# Nanobody replacements against an archaeal KH domain protein

The surface this nanobody covers is a patchwork of loops, helices and strands on a KH type-2 domain-containing protein from a Candidatus Woesearchaeota archaeon. The sequence shown may be just one domain of that protein.

Target: MVITLDNNSLRIMSFFKDKTGVTPSNIIINKTSYIFTVSKKDIQKAIGKNAQNIKFLQQKFKKNIIIFELGDDIETTISNFIFPVKLNSILKKGSTLSVLLSNPEDRVKLIRSPAKNTRNLKDVINHYYYNIRNIKLL

Starting nanobody: EVQLVESGGGLVQAGESLRLSCAASGSTDDILRMGWYRQPPGKQREGVAAITSNGYITYAESVKGRFAISKANAKNTVYLQMNSLRPEDTAVYYCKVGLITTSYWGQGTQVTVSS

The predicted pose of the binder on its target:
Amino acid sequence: MVITLDNNSLRIMSFFKDKTGVTPSNIIINKTSYIFTVSKKDIQKAIGKNAQNIKFLQQKFKKNIIIFELGDDIETTISNFIFPVKLNSILKKGSTLSVLLSNPEDRVKLIRSPAKNTRNLKDVINHYYYNIRNIKLL
Amino acid sequence: EVQLVESGGGLVQAGESLRLSCAASGSTDDILRMGWYRQPPGKQREGVAAITSNGYITYAESVKGRFAISKANAKNTVYLQMNSLRPEDTAVYYCKVGLITTSYWGQGTQVTVSS
Repeated sequence: MVITLDNNSLRIMSFFKDKTGVTPSNIIINKTSYIFTVSKKDIQKAIGKNAQNIKFLQQKFKKNIIIFELGDDIETTISNFIFPVKLNSILKKGSTLSVLLSNPEDRVKLIRSPAKNTRNLKDVINHYYYNIRNIKLL
Repeated sequence: EVQLVESGGGLVQAGESLRLSCAASGSTDDILRMGWYRQPPGKQREGVAAITSNGYITYAESVKGRFAISKANAKNTVYLQMNSLRPEDTAVYYCKVGLITTSYWGQGTQVTVSS
């Protein structure tokens, strides 16, 4: 099987590696954001001191930059993506995941964040997992 | 509940190949990730390869280019093709499946690679 990767995606991942020293395992591109999947051991190096690498990449690409680790199950993937916002629980009903946060006031952070928001979370989940079409914050 | 049945382990010489399989049964509709871990003698369990329900694949750096993970969706079965085996690949190999909030482990199958 031949994996078909967009030449643009490969170029962006190569630039990411050149600037951060971290090889991302994947990228998701949408209108507002570049979402990089990296290993847990590499996340801090990729972000940089005081988020300097994220800031540089955002200015270079004119996109929001997200860096996260894919988990062994979907609850862990969501928890990794929304960090430092803390997950309480999730429930799948049909194709919708309902997400309950440990602190209800953090809901505003996920709604109003330019990067780690529910729209980008939905794109991540839809990219890696089938049978999940929508994310609902409770 | 999900039950996992692993097979395909054994004793081989360096440079040879093995194919592991892991069949999942039971409440399998919400399996969203399947993968392989291994525990070398005297070491901690480590990830080897995984595949998500949309077909995204990850590998440990030490096995890239030598191992290939695949799945047969109709059978809820994940495979690990292990080529160019080395003595350091000697380990108990575990299948793991991830659902929404829980995951299940197989019983493990021994792979031994002699030089």

Residues are numbered sequentially along each chain, not by an antibody scheme. Every structure and outcome here is computed, and none is measured. Each mutant is made from the baseline, the best design so far, and compared with it. The first baseline is the starting nanobody, which cannot be placed on the target with confidence.

## D30→E, R33→G and K96→L

What do D30→E and R33→G in CDR1 do alongside K96→L in CDR3? Predicted affinity falls, and the baseline stays. The mutant loses two positive charges, but neither design docks reliably, so contacts cannot explain the result.

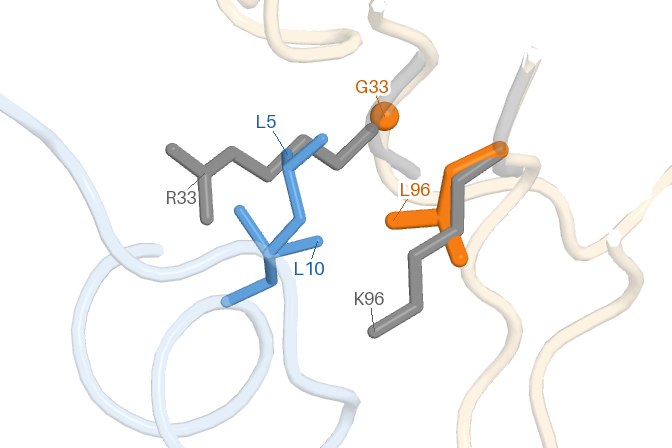
R33→G and K96→L near target L5 and L10, with the old binder laid onto the new pose; old side chains are gray, new ones orange and target residues blue. Here and below, any dashes link polar atoms that lie close in one sampled model; the description keeps to bonds found in a majority of the models.

## T102→L

How does T102→L in CDR3 fare? Predicted affinity rises, and this mutant becomes the baseline. The leucine makes no consistent contact with the target, which leaves the gain unexplained.

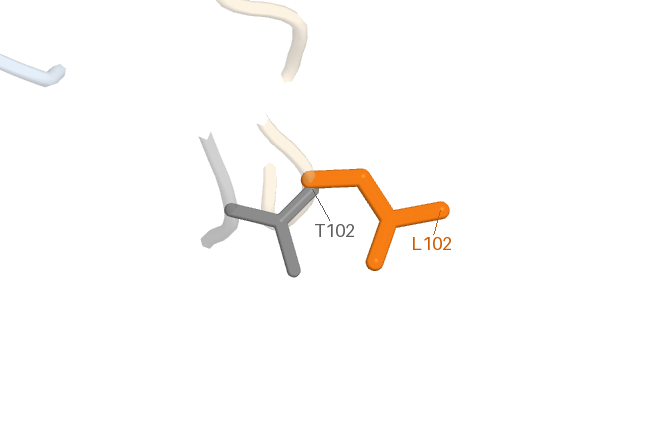
T102→L, with no target residue close enough to draw.

## L32→F and S103→I

What follows from L32→F in CDR1 with S103→I in CDR3? Predicted affinity increases greatly, and both are carried forward. Binder L32 lies against target I74, Y129 and Y130. The phenylalanine gives up Y130 but adds L70, D72, D73 and Y128, while binder I103 meets target D73, where serine had no lasting contact.

Nearby, binder R33 shifts its backbone-directed hydrogen bond from target D72 to G71 and gains contact with L70, and binder T52 settles against target Y128. The broad ring plausibly fills this patch better, though the two replacements cannot be credited separately.

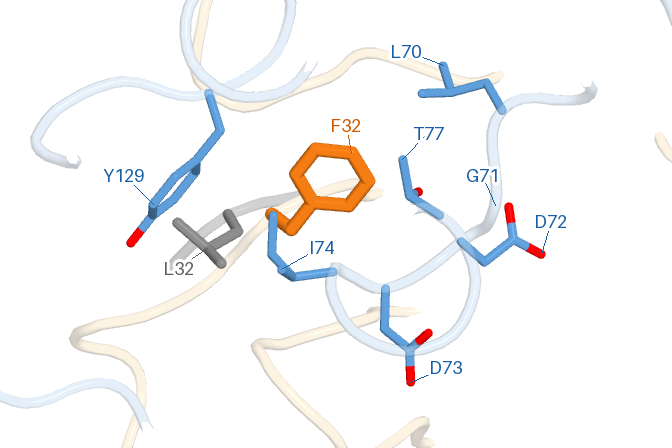
L32→F among target L70 to I74, T77 and Y129.

## Y56→L

What does Y56→L do in CDR2? Predicted affinity drops steeply, so the tyrosine stays. It rests on target I3, N26, L70 and Y128 and hydrogen-bonds to S25, whereas the mutant has no dependable pose. A branched side chain probably cannot cover this surface as a flat ring does.

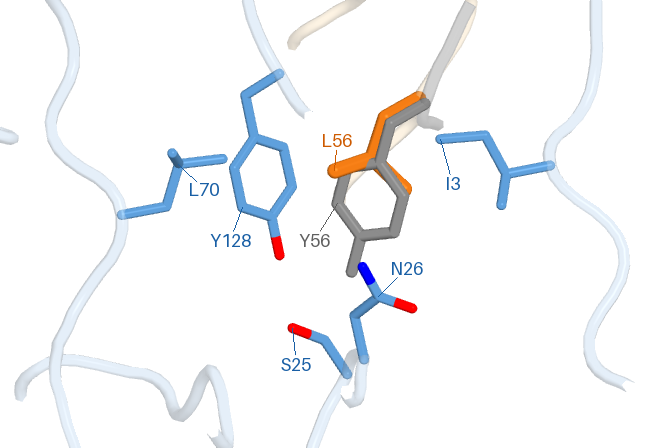
Y56→L beside target I3, S25, N26, L70 and Y128.

## Y56→F, I57→V and L102→T

How do Y56→F and I57→V in CDR2 combine with L102→T in CDR3? The mutant scores above the baseline and replaces it. Binder F56 loses the tyrosine's hydrogen bonds and its contact with target L70, but lies against I3, S25, N26 and Y128. This suggests that the ring matters more than the hydroxyl.

Binder V57 lets go of target V2, and position 102, threonine again, only grazes target D73, as leucine does. The gain cannot be assigned to any one replacement.

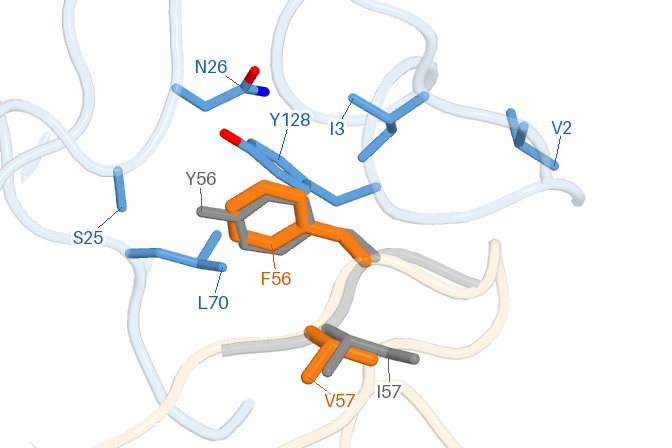
Y56→F and I57→V near target V2, I3, S25, N26, L70 and Y128.

## R33→K, L99→E and I100→L

What comes of R33→K in CDR1 with L99→E and I100→L in CDR3? Predicted affinity decreases sharply, and the baseline stands. Binder R33 forms a salt bridge with target D72 and hydrogen-bonds to the backbone of L70 and G71. Binder L99 and I100 pair their backbone with target I74 and E75, and I100 nestles among I74, I90, K92 and Y129.

The mutant cannot be placed reliably. Lysine offers fewer hydrogen bonds than arginine, glutamate brings negative charge to an acidic stretch, and leucine branches differently from isoleucine. Any of these could contribute.

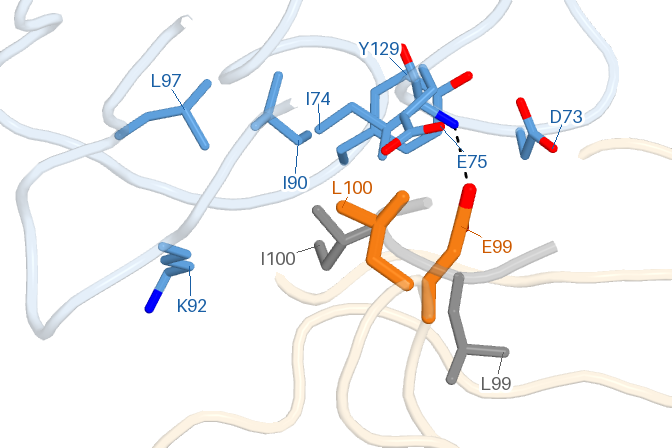
I100→L and L99→E near target D73, I74, E75, I90, K92 and Y129.

## D30→N and F32→L

Where do D30→N and F32→L leave CDR1? The mutant scores far below the baseline and is set aside. Binder D30 makes a salt bridge with target K92 and a hydrogen bond to Y129. Removing its charge along with the ring at 32 leaves no trustworthy pose, and either loss may be responsible.

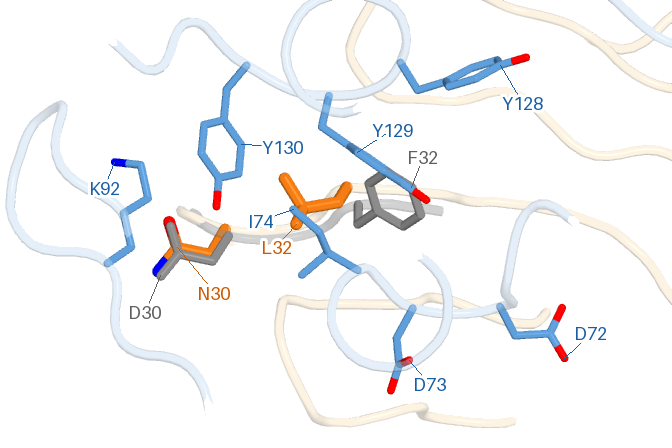
F32→L and D30→N near target D72, I74, K92, Y128 and Y129.

## D30→E and N54→Y

What happens with D30→E in CDR1 and N54→Y in CDR2? Predicted affinity falls a long way, and neither is kept. Binder N54 hydrogen-bonds to the backbone of target N126, H127 and Y128 and sits against Y128 to Y130. The mutant's placement is uncertain. Tyrosine may be too bulky for that niche, or the longer glutamate may meet target K92 poorly.

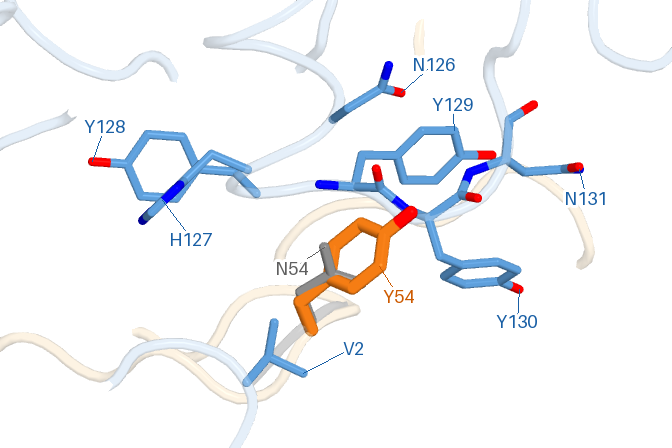
N54→Y near target N126 to Y130, with the mutant laid onto the baseline's pose.

## F56→H

How does F56→H in CDR2 compare? Predicted affinity decreases, so phenylalanine remains. Histidine keeps contact with target N26 and Y128 and hydrogen-bonds to the S25 backbone, but loses I3. A smaller, more polar ring seems less suited to this partly hydrophobic spot.

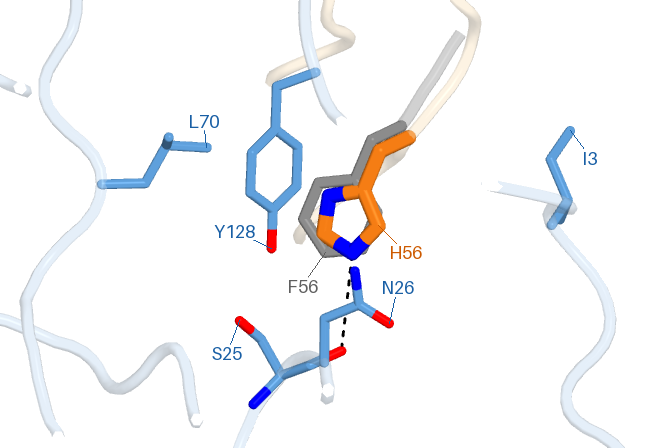
F56→H beside target I3, S25, N26, L70 and Y128.

## F32→L, L99→G and I103→S

What is the effect of F32→L in CDR1 with L99→G and I103→S in CDR3? This mutant scores far below the baseline, which is retained. Binder L32 reaches only target I74 and Y129, and binder S103 just brushes target D73. Binder G99 keeps the backbone bond to target I74, though glycine may loosen the loop.

Elsewhere, binder D30 loses its bond to target Y129 and binder I100 its packing against target I74. A few new contacts, including binder S53 with the target Y130 backbone, apparently do not compensate.

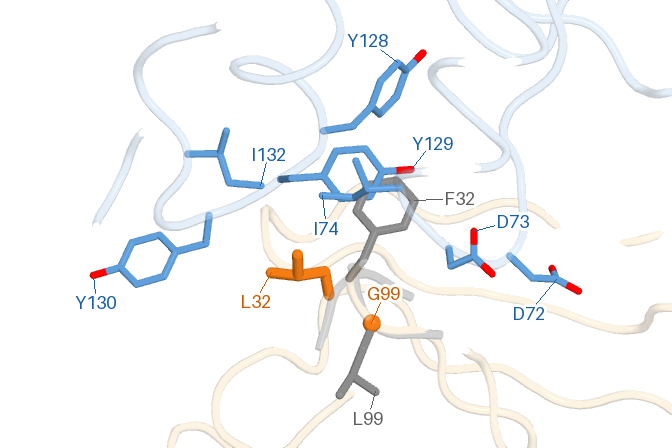
F32→L and L99→G near target D72 to I74 and Y128 to Y130.

## R33→P

What does R33→P do in CDR1? Predicted affinity plunges, and arginine stays. No reliable pose remains. Proline can supply neither the salt bridge to target D72 nor the hydrogen bonds to L70 and G71, and it may also distort the binder's backbone.

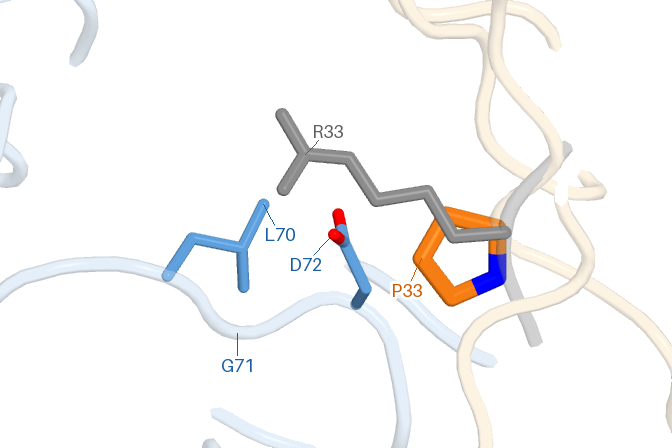
R33→P near target L70, G71 and D72, with the mutant laid onto the baseline's pose.

## D30→F

How does D30→F in CDR1 turn out? There is a large decrease in predicted affinity, so aspartate is kept. Phenylalanine only skims target K92 and Y129, without the salt bridge or hydrogen bond. With nothing else changed, this points to a site that prefers a charged, hydrogen-bonding partner to hydrophobic bulk.

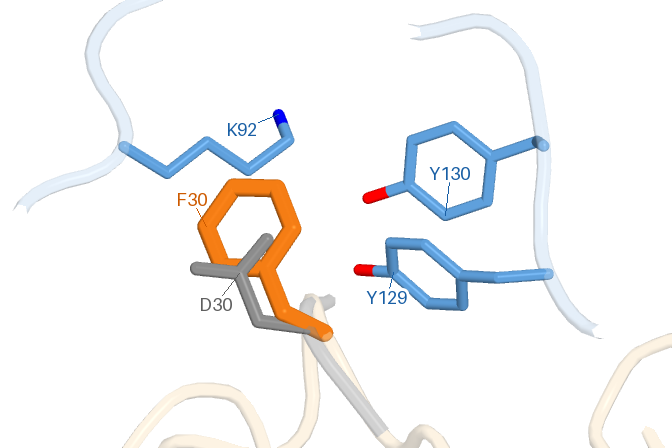
D30→F beside target K92, Y129 and Y130.

## D30→G, R33→L and F56→D

What results from D30→G and R33→L in CDR1 with F56→D in CDR2? Predicted affinity falls heavily, leaving the baseline in place. The mutant has no settled pose. It lacks the partners for target K92 and D72 and the ring beside target I3 and Y128, and their shares of the loss cannot be separated.

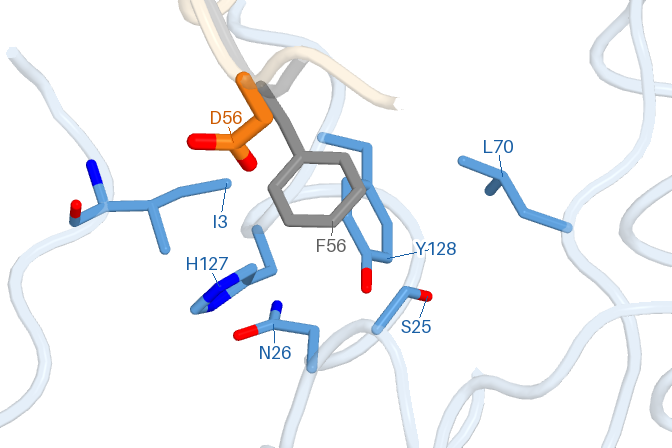
F56→D near target I3, S25, N26 and Y128, with the mutant laid onto the baseline's pose.

## T101→K

How does T101→K fare in CDR3? It scores below the baseline and is not adopted. Binder T101 touches target E75 and I90. Lysine forms a salt bridge with E75, and binder I103 gains contact with target D72, but the I90 contact disappears. The new charge pair may be worth less than the threonine's compact fit.

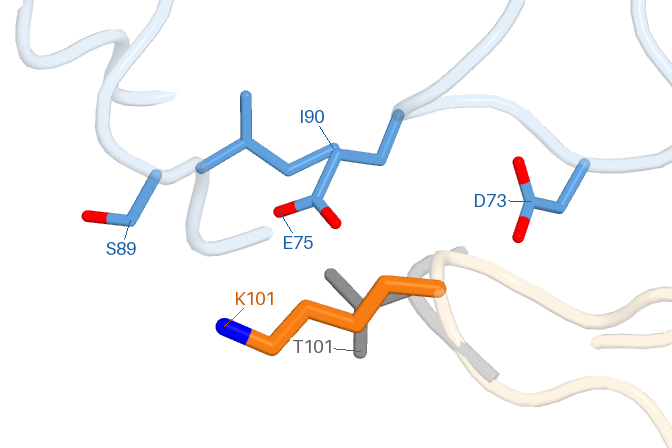
T101→K near target D73, E75, S89 and I90.

## F32→K, G98→Y and T101→N

What do F32→K in CDR1 and G98→Y and T101→N in CDR3 do together? Predicted affinity decreases greatly, and all are discarded. The mutant cannot be positioned with confidence. Lysine puts a charge where a ring meets target L70, I74, Y128 and Y129. Tyrosine may crowd target D72 and D73, which binder G98 only grazes, and asparagine may suit target I90 poorly. None is isolated as the cause.

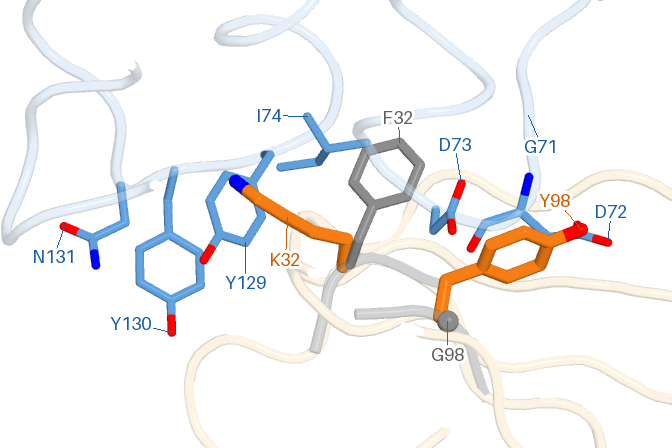
F32→K and G98→Y near target G71 to I74, Y129 and Y130, with the mutant laid onto the baseline's pose.

## T52→I

What does T52→I do in CDR2? Predicted affinity falls sharply, and threonine stays. Isoleucine still touches target Y128 and adds L70, but loses the hydrogen bond to the Y128 backbone. Binder F32 and R33 stop packing against target L70, and framework Y37 loses its bond to target D72. The larger side chain seems both to remove a polar anchor and to displace its neighbors.

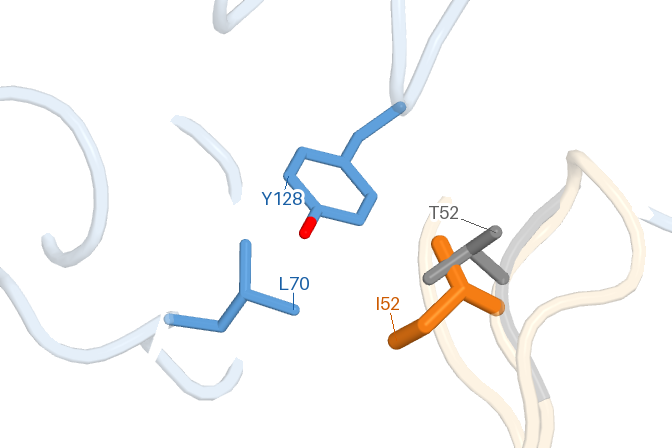
T52→I beside target L70 and Y128.

## The resulting design

The best design is the baseline established by Y56→F, I57→V and L102→T. It differs from the start by L32→F, Y56→F, I57→V and S103→I, has far higher predicted affinity, and has a confidently modelled interface.

Final nanobody: EVQLVESGGGLVQAGESLRLSCAASGSTDDIFRMGWYRQPPGKQREGVAAITSNGFVTYAESVKGRFAISKANAKNTVYLQMNSLRPEDTAVYYCKVGLITTIYWGQGTQVTVSS

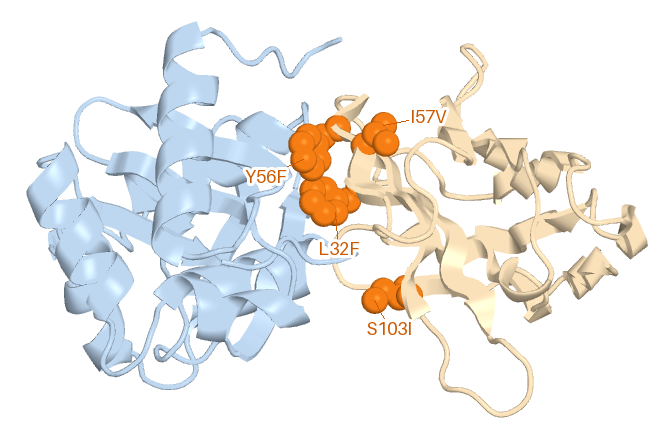
The final complex, with the target pale blue, the binder pale orange and side chains that differ from the start as orange spheres.

## What this target wants from a binder

The predictions favor aromatic rings at two binder positions: F32 between target L70 to I74 and Y128 and Y129, and F56 against target I3, S25, N26 and Y128. They also favor aspartate at binder 30 facing target K92, arginine at 33 facing target D72, and threonine at 52 bonding to the target Y128 backbone. Binder Y37 and K96 give target D72 further modelled partners.

With less direct support, they favor a small polar N54 against the backbone of target N126 to Y128. The same goes for a CDR3 with glycine at 98, backbone pairing to target I74 and E75, and isoleucines at 100 and 103.

The predictions disfavor leucine or histidine at binder 56, proline at 33, and hydrophobic replacements for the polar anchors at 30 and 52. At 101, they prefer a compact threonine touching target I90 to a lysine that gains a salt bridge.